# Nanobody design against a Yersinia enterocolitica transcriptional regulator

The target is a transcriptional regulator from Yersinia enterocolitica, or possibly one domain of it. The site is a largely helical surface that mixes aliphatic side chains with acidic and polar ones.

Target sequence: MKLKKYLSSMPRGTSKKLAQQLGISPSHLSQWVTNKTTISPARCIEIEVLTDGVVTRADLRPNDWNSIWPDYQCNELNEMLEKGEV

Starting nanobody: QVQLQESGGGLVQAGGSLRLSCAASGTTFTTPREGWYRQAPGKEREFVATIALFGRLRYADSVKGRFTISRDNAKNTVYLQMNSLKPEDTAVYYCAVYELEIGSGGKIYGYWGQGTQVTVSS

Structure prediction before any mutation:
Amino acid sequence: MKLKKYLSSMPRGTSKKLAQQLGISPSHLSQWVTNKTTISPARCIEIEVLTDGVVTRADLRPNDWNSIWPDYQCNELNEMLEKGEV
Amino acid sequence: QVQLQESGGGLVQAGGSLRLSCAASGTTFTTPREGWYRQAPGKEREFVATIALFGRLRYADSVKGRFTISRDNAKNTVYLQMNSLKPEDTAVYYCAVYELEIGSGGKIYGYWGQGTQVTVSS
């Protein structure tokens, strides 16, 4: 799911909480949500984890995710957590 | 020093109910996903339920509709309500917390409780 769609589907205050969890300003997160700035590969993974895999690194970097993460499977995080592997 | 303590296990007849609790102490989690896992004798540990940071719930197919995970952030406690219990639910139940290390590019640390025995008699 795209980041903008995800946040618009969530309760009021979710964007503020997500920015707080990432340690960034609300305006910084807004730049990611509106595609004004590119989200770094590391931040893409953190957003994927924080959103429970609903917003994936492929959603966040649609043009180059498979070059950055050639072995990535979109359900990888959920399978790891369901197996109890950490 | 994170510590997780499960409670609420015991012996119950089939069709009965139990409520498990997992209290966290020592520190407050910032990006938690909490979960319940179980292990029966001679079997691998299996997933039961998780609750994500923003409240998304997941259940194993074998417990869906019978078990409910919930969280009380004020008490730093996660619960597993187990209804319509079956003998096959007999296991040691473990609480787990997964924490994302912000700034690490996706590093996750896991913490486990000691377990609580649930025994369902026929």
């Amino acid at each position: 799911m795209k980041l903008k769609k995800y946040l618009s589907s969530m309760p009021r205050g979710t964007s503020k909480k997500l920015a707080q969890q990432l340690g960034i300003s609300p305006s910084h997160l807004s730049q990611w949500v509106t595609n004004k700035t590119t989200i770094s590969p590391a931040r893409c993974i953190e957003i994927e984890v924080l959103t429970d895999g609903v917003v994936t690194r492929a959603d966040l970097r649609p043009n180059d995710w498979n070059s950055i993460w050639p072995d990535y499977q979109c359900n990888e995080l959920n399978e790891m957590l369901e197996k109890g592997e950490v | 020093q994170v510590q997780l303590q499960e409670s609420g296990g015991g012996l119950v007849q089939a069709g009965g109910s139990l409520r498990l609790s997992c209290a966290a102490s020592g520190t407050t989690f910032t990006t938690p996903r909490e979960g319940w896992y179980r292990q029966a004798p001679g079997k691998e540990r299996e997933f039961v339920a998780t609750i994500a940071l923003f409240g998304r719930l997941r259940y194993a197919d074998s417990v869906k509709g019978r078990f409910t995970i919930s969280r009380d952030n004020a008490k730093n406690t996660v619960y597993l309500q187990m209804n319509s219990l079956k003998p096959e639910d007999t296991a040691v139940y473990y609480c787990a917390v997964y924490e994302l290390e912000i700034g690490s590019g996706g590093k996750i640390y896991g913490y486990w409780g000691q377990g609580t025995q649930v025994t369902v008699s026929s």

Residues are numbered sequentially along each chain, without an antibody numbering scheme. Every structure and outcome here is a computed prediction, and no binding has been measured.

At the start, the binder's CDR1 and CDR2 meet target Q21 and D52, CDR3 lies across target E46, V49 and L50, and the framework reaches the target's C-terminal stretch around L81. All mutations are in the binder, and each design is compared with its parent, the best design up to that point.

## L53Q

The L53Q variant is predicted to engage the target more strongly than the starting design. In CDR2, leucine only rests against target Q21, whereas glutamine hydrogen bonds to it and to the backbone of target L50. Binder F29 also gains contacts with target Q20 and Q21. These gains seem to outweigh binder F54 losing touch with target L18 and L50, and this design becomes the parent.

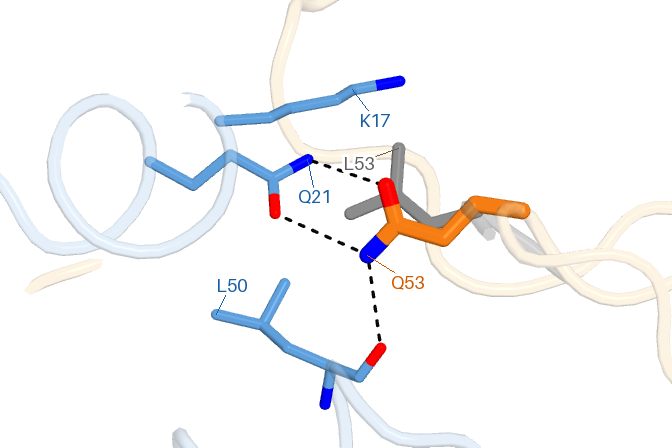
L53Q beside target K17, Q21 and L50, with the old side chain gray, the new one orange and target residues blue. Each close-up shows one of several predicted models, with close polar atoms joined by dashes; some don't hold up in repeat predictions, and the text doesn't count them.

## G103K+G106R

With G103K+G106R, predicted binding drops sharply. The backbone of G103, in CDR3, hydrogen bonds to target E46, while G106 grazes target I45 and E46. The lysine loses that bond, the arginine only brushes target M80, and the pose shifts. Two long cationic side chains may crowd this loop, though their effects cannot be separated here.

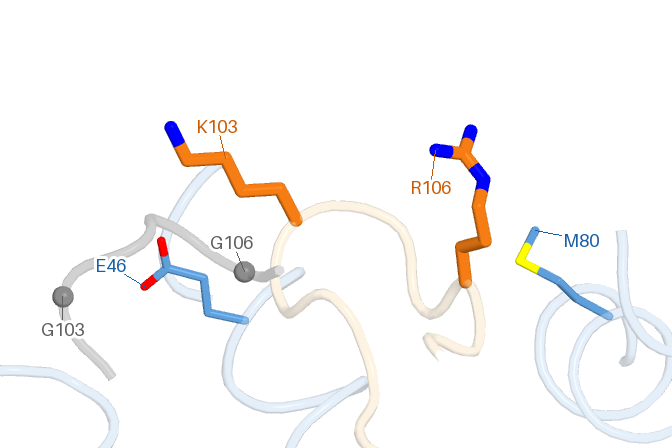
G103K+G106R near target E46 and M80, with the old binder laid onto the new pose.

## G106Y

Relative to the parent, G106Y is predicted to bind worse. Tyrosine makes hydrophobic contact with target I45 and V49, but the backbones of binder S104 and G105 lose their hydrogen bonds to target E46. The ring appears to cost more in loop geometry than it returns in packing.

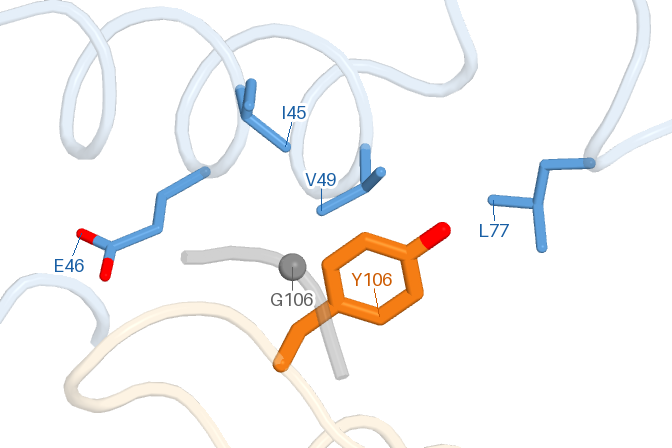
G106Y with target I45, E46, V49 and L77.

## A52N

A52N greatly lowers the computed affinity. Alanine and asparagine at this CDR2 position both sit against target D52, and the amide adds no hydrogen bond. Binder F29 loses its hold on target Q20 and Q21. The space may be too tight for asparagine, although the local contacts do not explain so large a drop.

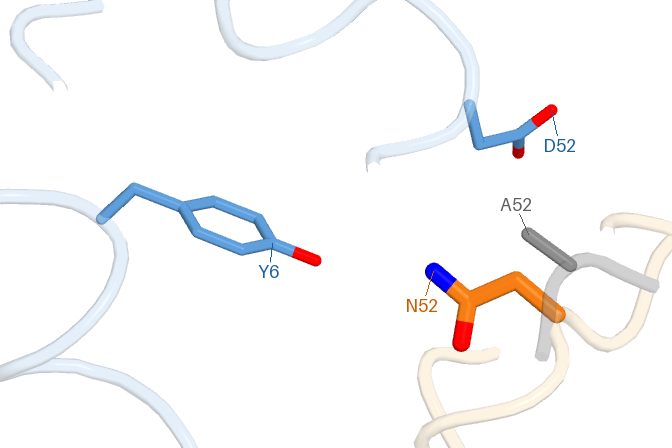
Binder A52N with target Y6 and D52.

## Y98V

The Y98V variant is modelled as engaging the target far less strongly than the parent. In the parent, this CDR3 tyrosine lies against target L81 and V86 and hydrogen bonds to the L81 backbone. Valine still touches both residues but has neither ring nor hydroxyl. Lost bulk, the lost bond or both could be responsible.

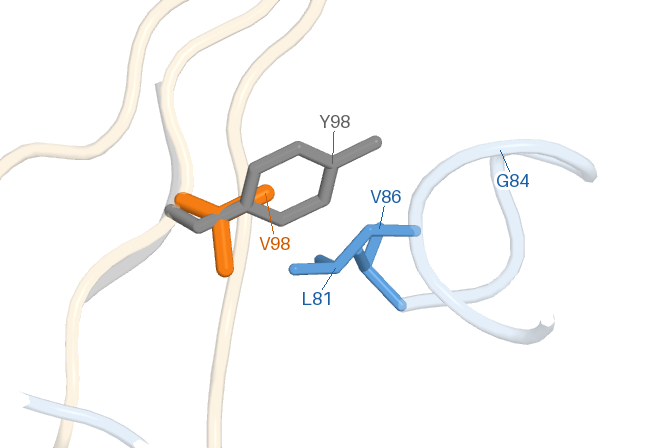
Y98V with target L81, G84 and V86.

## G105Y

Given G105Y, predicted binding stays about level. Tyrosine reaches target A42, while the backbone hydrogen bonds from binder positions 104 and 105 to target E46 disappear and binder I102 moves against E46. New packing may roughly pay for the lost bonds. The parent is kept.

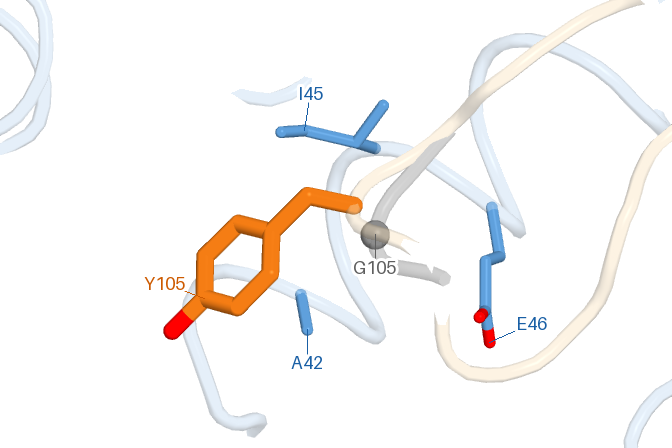
G105Y with target A42, I45 and E46.

## G106L

G106L is expected to bind worse than the parent. Leucine leans on target I45, which glycine hardly reaches, but binder S104 again loses its bond to target E46. Farther away, binder Y37 loses its bond to the target L81 backbone. An aliphatic side chain seems to disturb the fit much as the aromatic one does.

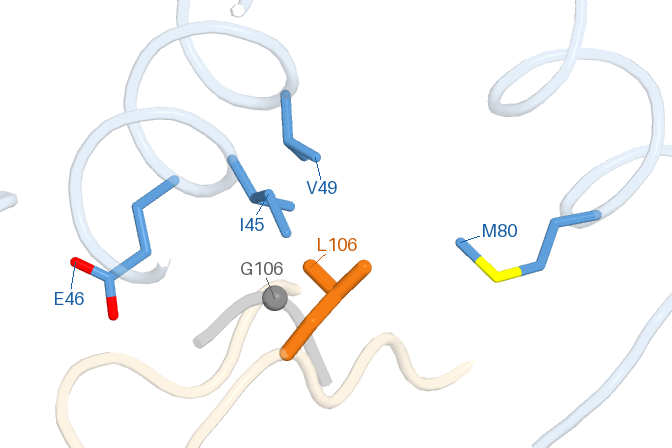
G106L with target I45, E46, V49 and M80.

## G106K

With G106K, the expected affinity is much lower. Lysine also contacts target I45, but it brings a positive charge close to target R57, and repulsion may add to the cost of bulk. Tyrosine, leucine and lysine at position 106 all fare worse than glycine, suggesting that the loop needs its small size or backbone freedom.

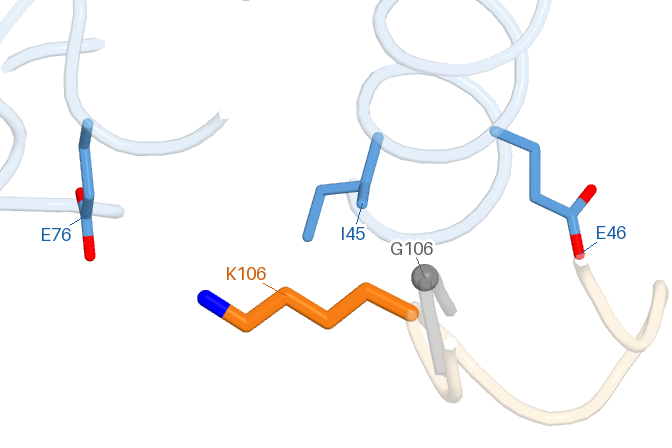
G106K with target I45, E46 and E76.

## L100H

The L100H variant is predicted to engage the target far less strongly. Both side chains at this CDR3 position contact target E46, V49 and L50, though binder I102 loses contact with target L22. A flat, polar imidazole is probably a poor substitute for leucine against this aliphatic patch, even when it touches the same residues.

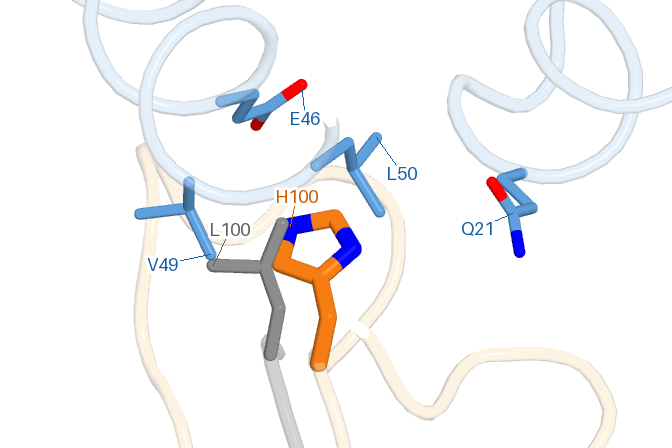
L100H with target Q21, E46, V49 and L50.

## R58N

Computed binding with R58N stays about level. In this parent, the CDR2 arginine simply rests against target N78, and the shorter asparagine only skims target D52 and N78. That contact apparently contributes little, and the parent is unchanged.

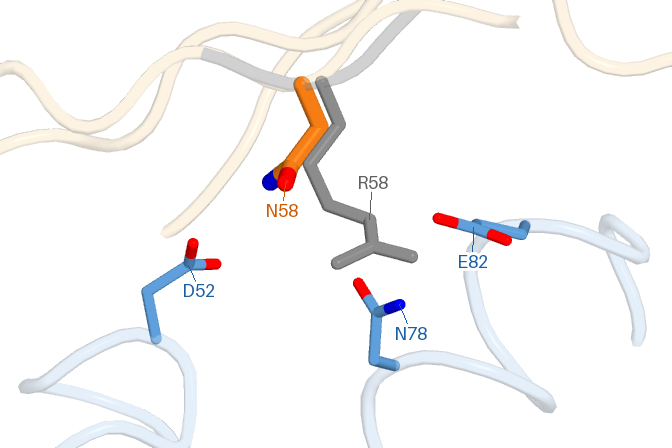
R58N with target D52, N78 and E82.

## R58S+L100R

R58S+L100R is predicted to bind far worse, and no reliable pose emerges from which to read new contacts. The mutations remove the arginine beside target N78 and put a charge where leucine covers target V49 and L50. Since position 58 tolerates asparagine and position 100 fares badly with histidine, L100R is the likelier cause, but it is not tested alone.

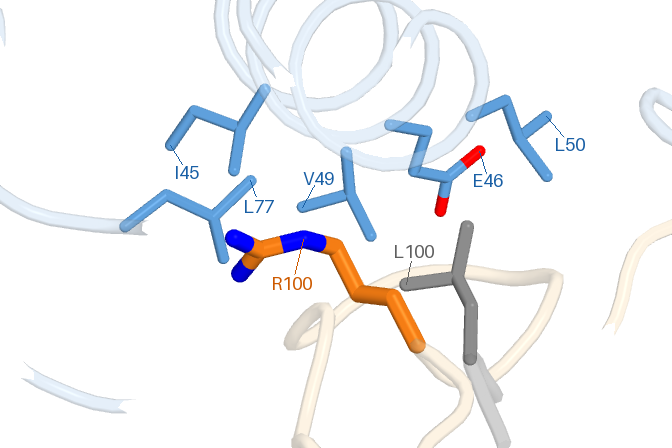
L100R with target I45, E46, V49, L50 and L77, the variant laid onto the parent's pose.

## T30S

T30S lowers the predicted affinity. The CDR1 threonine sits against target Q21, which serine scarcely reaches, and neighbouring binder F29 loses its packing with target Q20 and Q21. Threonine's methyl group may help seat this edge of the loop.

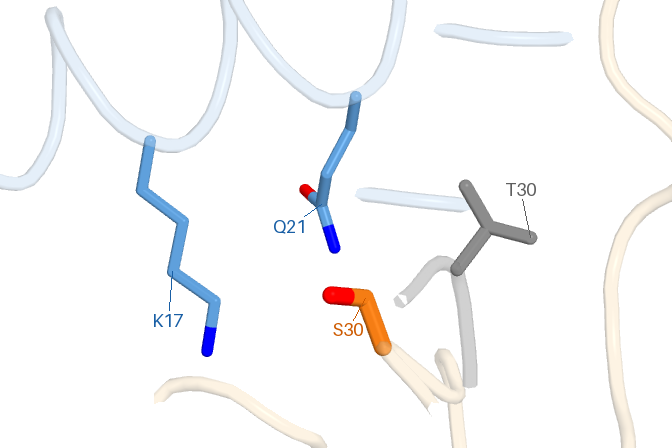
T30S with target K17 and Q21.

## Q53L+Y98F

The Q53L+Y98F variant is predicted to engage the target more strongly and becomes the parent. Restoring leucine removes the hydrogen bonds from position 53 to target Q21 and L50, while binder T30 now bonds to Q21 and binder F54 returns to target L18. F98 lacks tyrosine's bond to the target L81 backbone but contacts target L81, G84 and V86.

This design is the starting sequence with Y98F alone, and it beats a parent that already beats the start, so Y98F is favorable in itself. Together with Y98V, this suggests that the ring matters and the hydroxyl is dispensable.

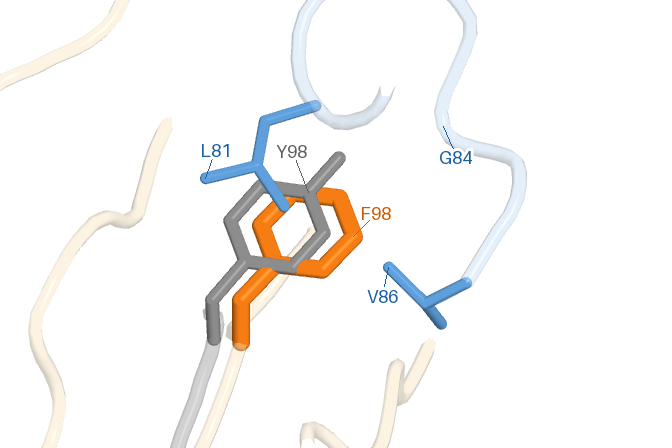
Y98F with target L81, G84 and V86.

## L53M+I102V

Given L53M+I102V, modelled binding falls steeply. Methionine extends from target Q21 to K17 and L50, while valine in CDR3 keeps isoleucine's contact with target L22 but loses Q21. Binder T30 also loses its hydrogen bond to Q21. A poorer fit around that glutamine may be the cause, but neither mutation can be singled out.

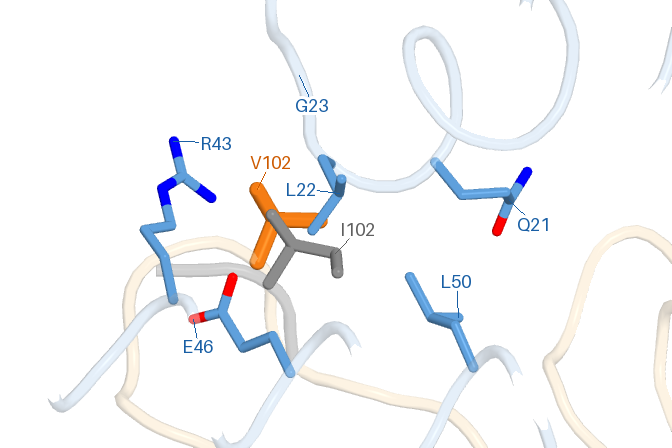
I102V with target Q21, L22, G23, R43, E46 and L50.

## P32F

Relative to the parent, P32F is predicted to bind better, and it is carried forward. The CDR1 proline touches only target V49, whereas phenylalanine spans V49 and L81. In the binder framework, Y37 gains packing with target L81, and R45 and W112 hydrogen bond to the backbones of target G84 and V86, respectively. The ring plausibly joins two hydrophobic patches and helps settle the target's C-terminus against the framework.

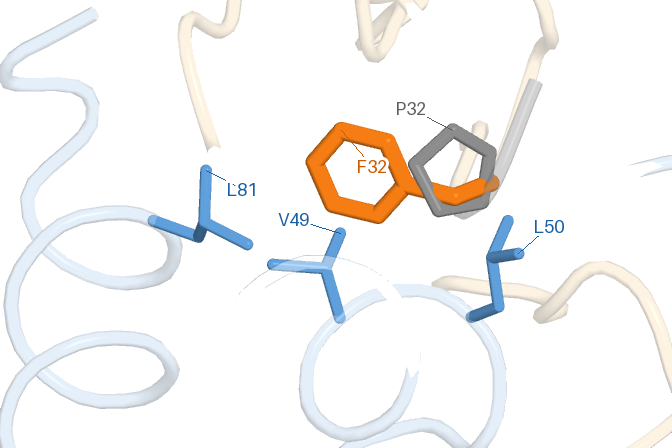
P32F with target V49, L50 and L81.

## G103K

G103K alone neither raises nor lowers the expected affinity appreciably, so the parent stays. Lysine keeps glycine's backbone bond to target E46 and lies along target R43, although binder G105 loses its own bond to E46. This tolerance points to G106R as the main problem in the earlier pair, with the caveat that the parents differ.

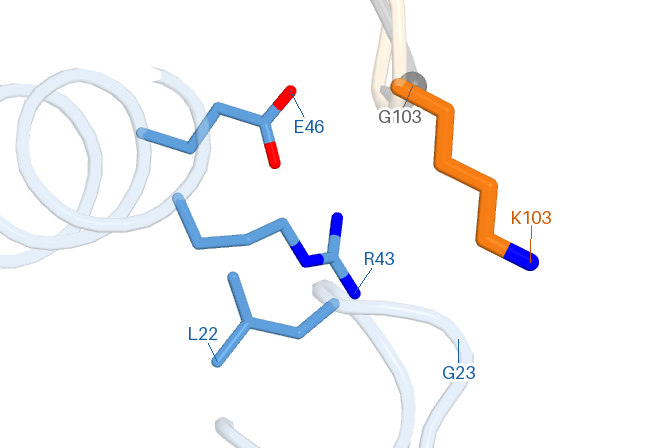
G103K with target L22, G23, R43 and E46.

## A52N with F32 and F98 in place

The A52N variant of this parent is predicted to engage the target far less strongly. Asparagine again takes alanine's place against target D52 without bonding to it. Binder R56 loses its packing with D52, and binder R58 its bond to the D52 backbone. A large drop in both backgrounds suggests that a small side chain leaves these arginines room to approach.

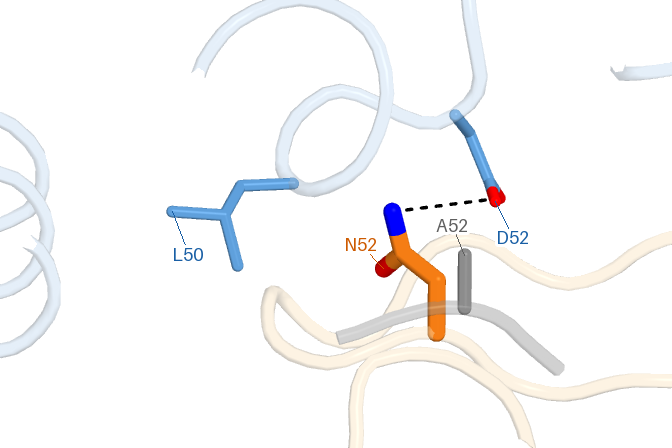
Binder A52N with target L50 and D52.

## R33Y

With R33Y, predicted binding drops. The CDR1 arginine forms a salt bridge with target D52, hydrogen bonds to target N78 and lies against target L81. Tyrosine keeps only the L81 contact, and binder R45 and W112 lose their bonds to the target's C-terminus. A neutral ring seems unable to replace the arginine's polar interactions.

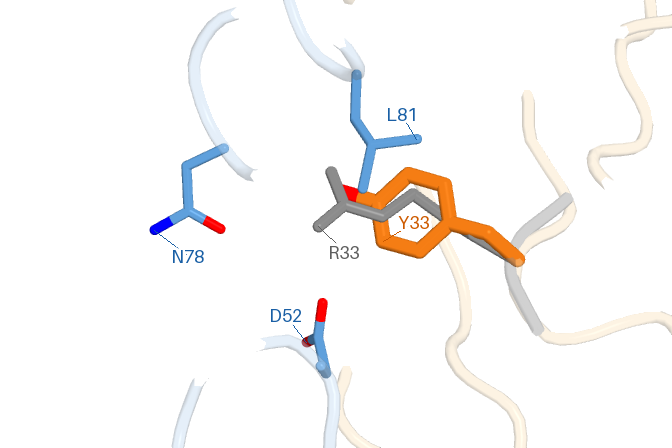
R33Y with target D52, N78 and L81.

## The final design and what the target favors

The best design overall is the starting nanobody with P32F+Y98F, position 53 having returned to leucine. It is predicted to bind far better than the start, and its interface is modelled with confidence.

Final sequence: QVQLQESGGGLVQAGGSLRLSCAASGTTFTTFREGWYRQAPGKEREFVATIALFGRLRYADSVKGRFTISRDNAKNTVYLQMNSLKPEDTAVYYCAVFELEIGSGGKIYGYWGQGTQVTVSS

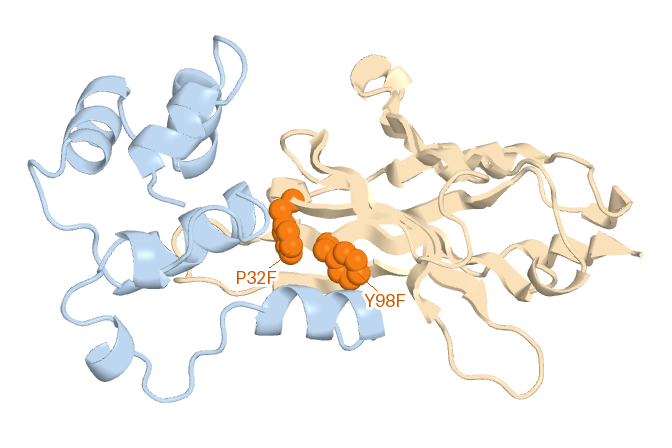
The final complex, with the target pale blue, the binder pale orange and the side chains that differ from the start as orange spheres.

The predictions favor hydrophobic cover for target V49, L50, L81 and V86, with phenylalanine at binder positions 32 and 98 and leucine at 100. Around target D52, they favor arginine at binder position 33 and a small alanine at 52. Binder R56 and R58 also form salt bridges with D52 in the final model, although R58 is replaceable in an earlier parent.

Near target Q21, threonine is preferred to serine at binder position 30, and the final model has binder L53, F54 and I102 covering the surface from target T14 to L22. Glutamine at 53 helps in the starting background but is untested with the two new phenylalanines. At target E46, the predictions favor a CDR3 turn that offers backbone hydrogen bonds and keeps glycine at 106. Lysine at 103 and tyrosine at 105 are tolerated without gain.

In the binder, the predictions argue against bulk or positive charge at 106, polar or charged residues at 100, asparagine at 52, a small side chain at 98 and loss of the arginine at 33.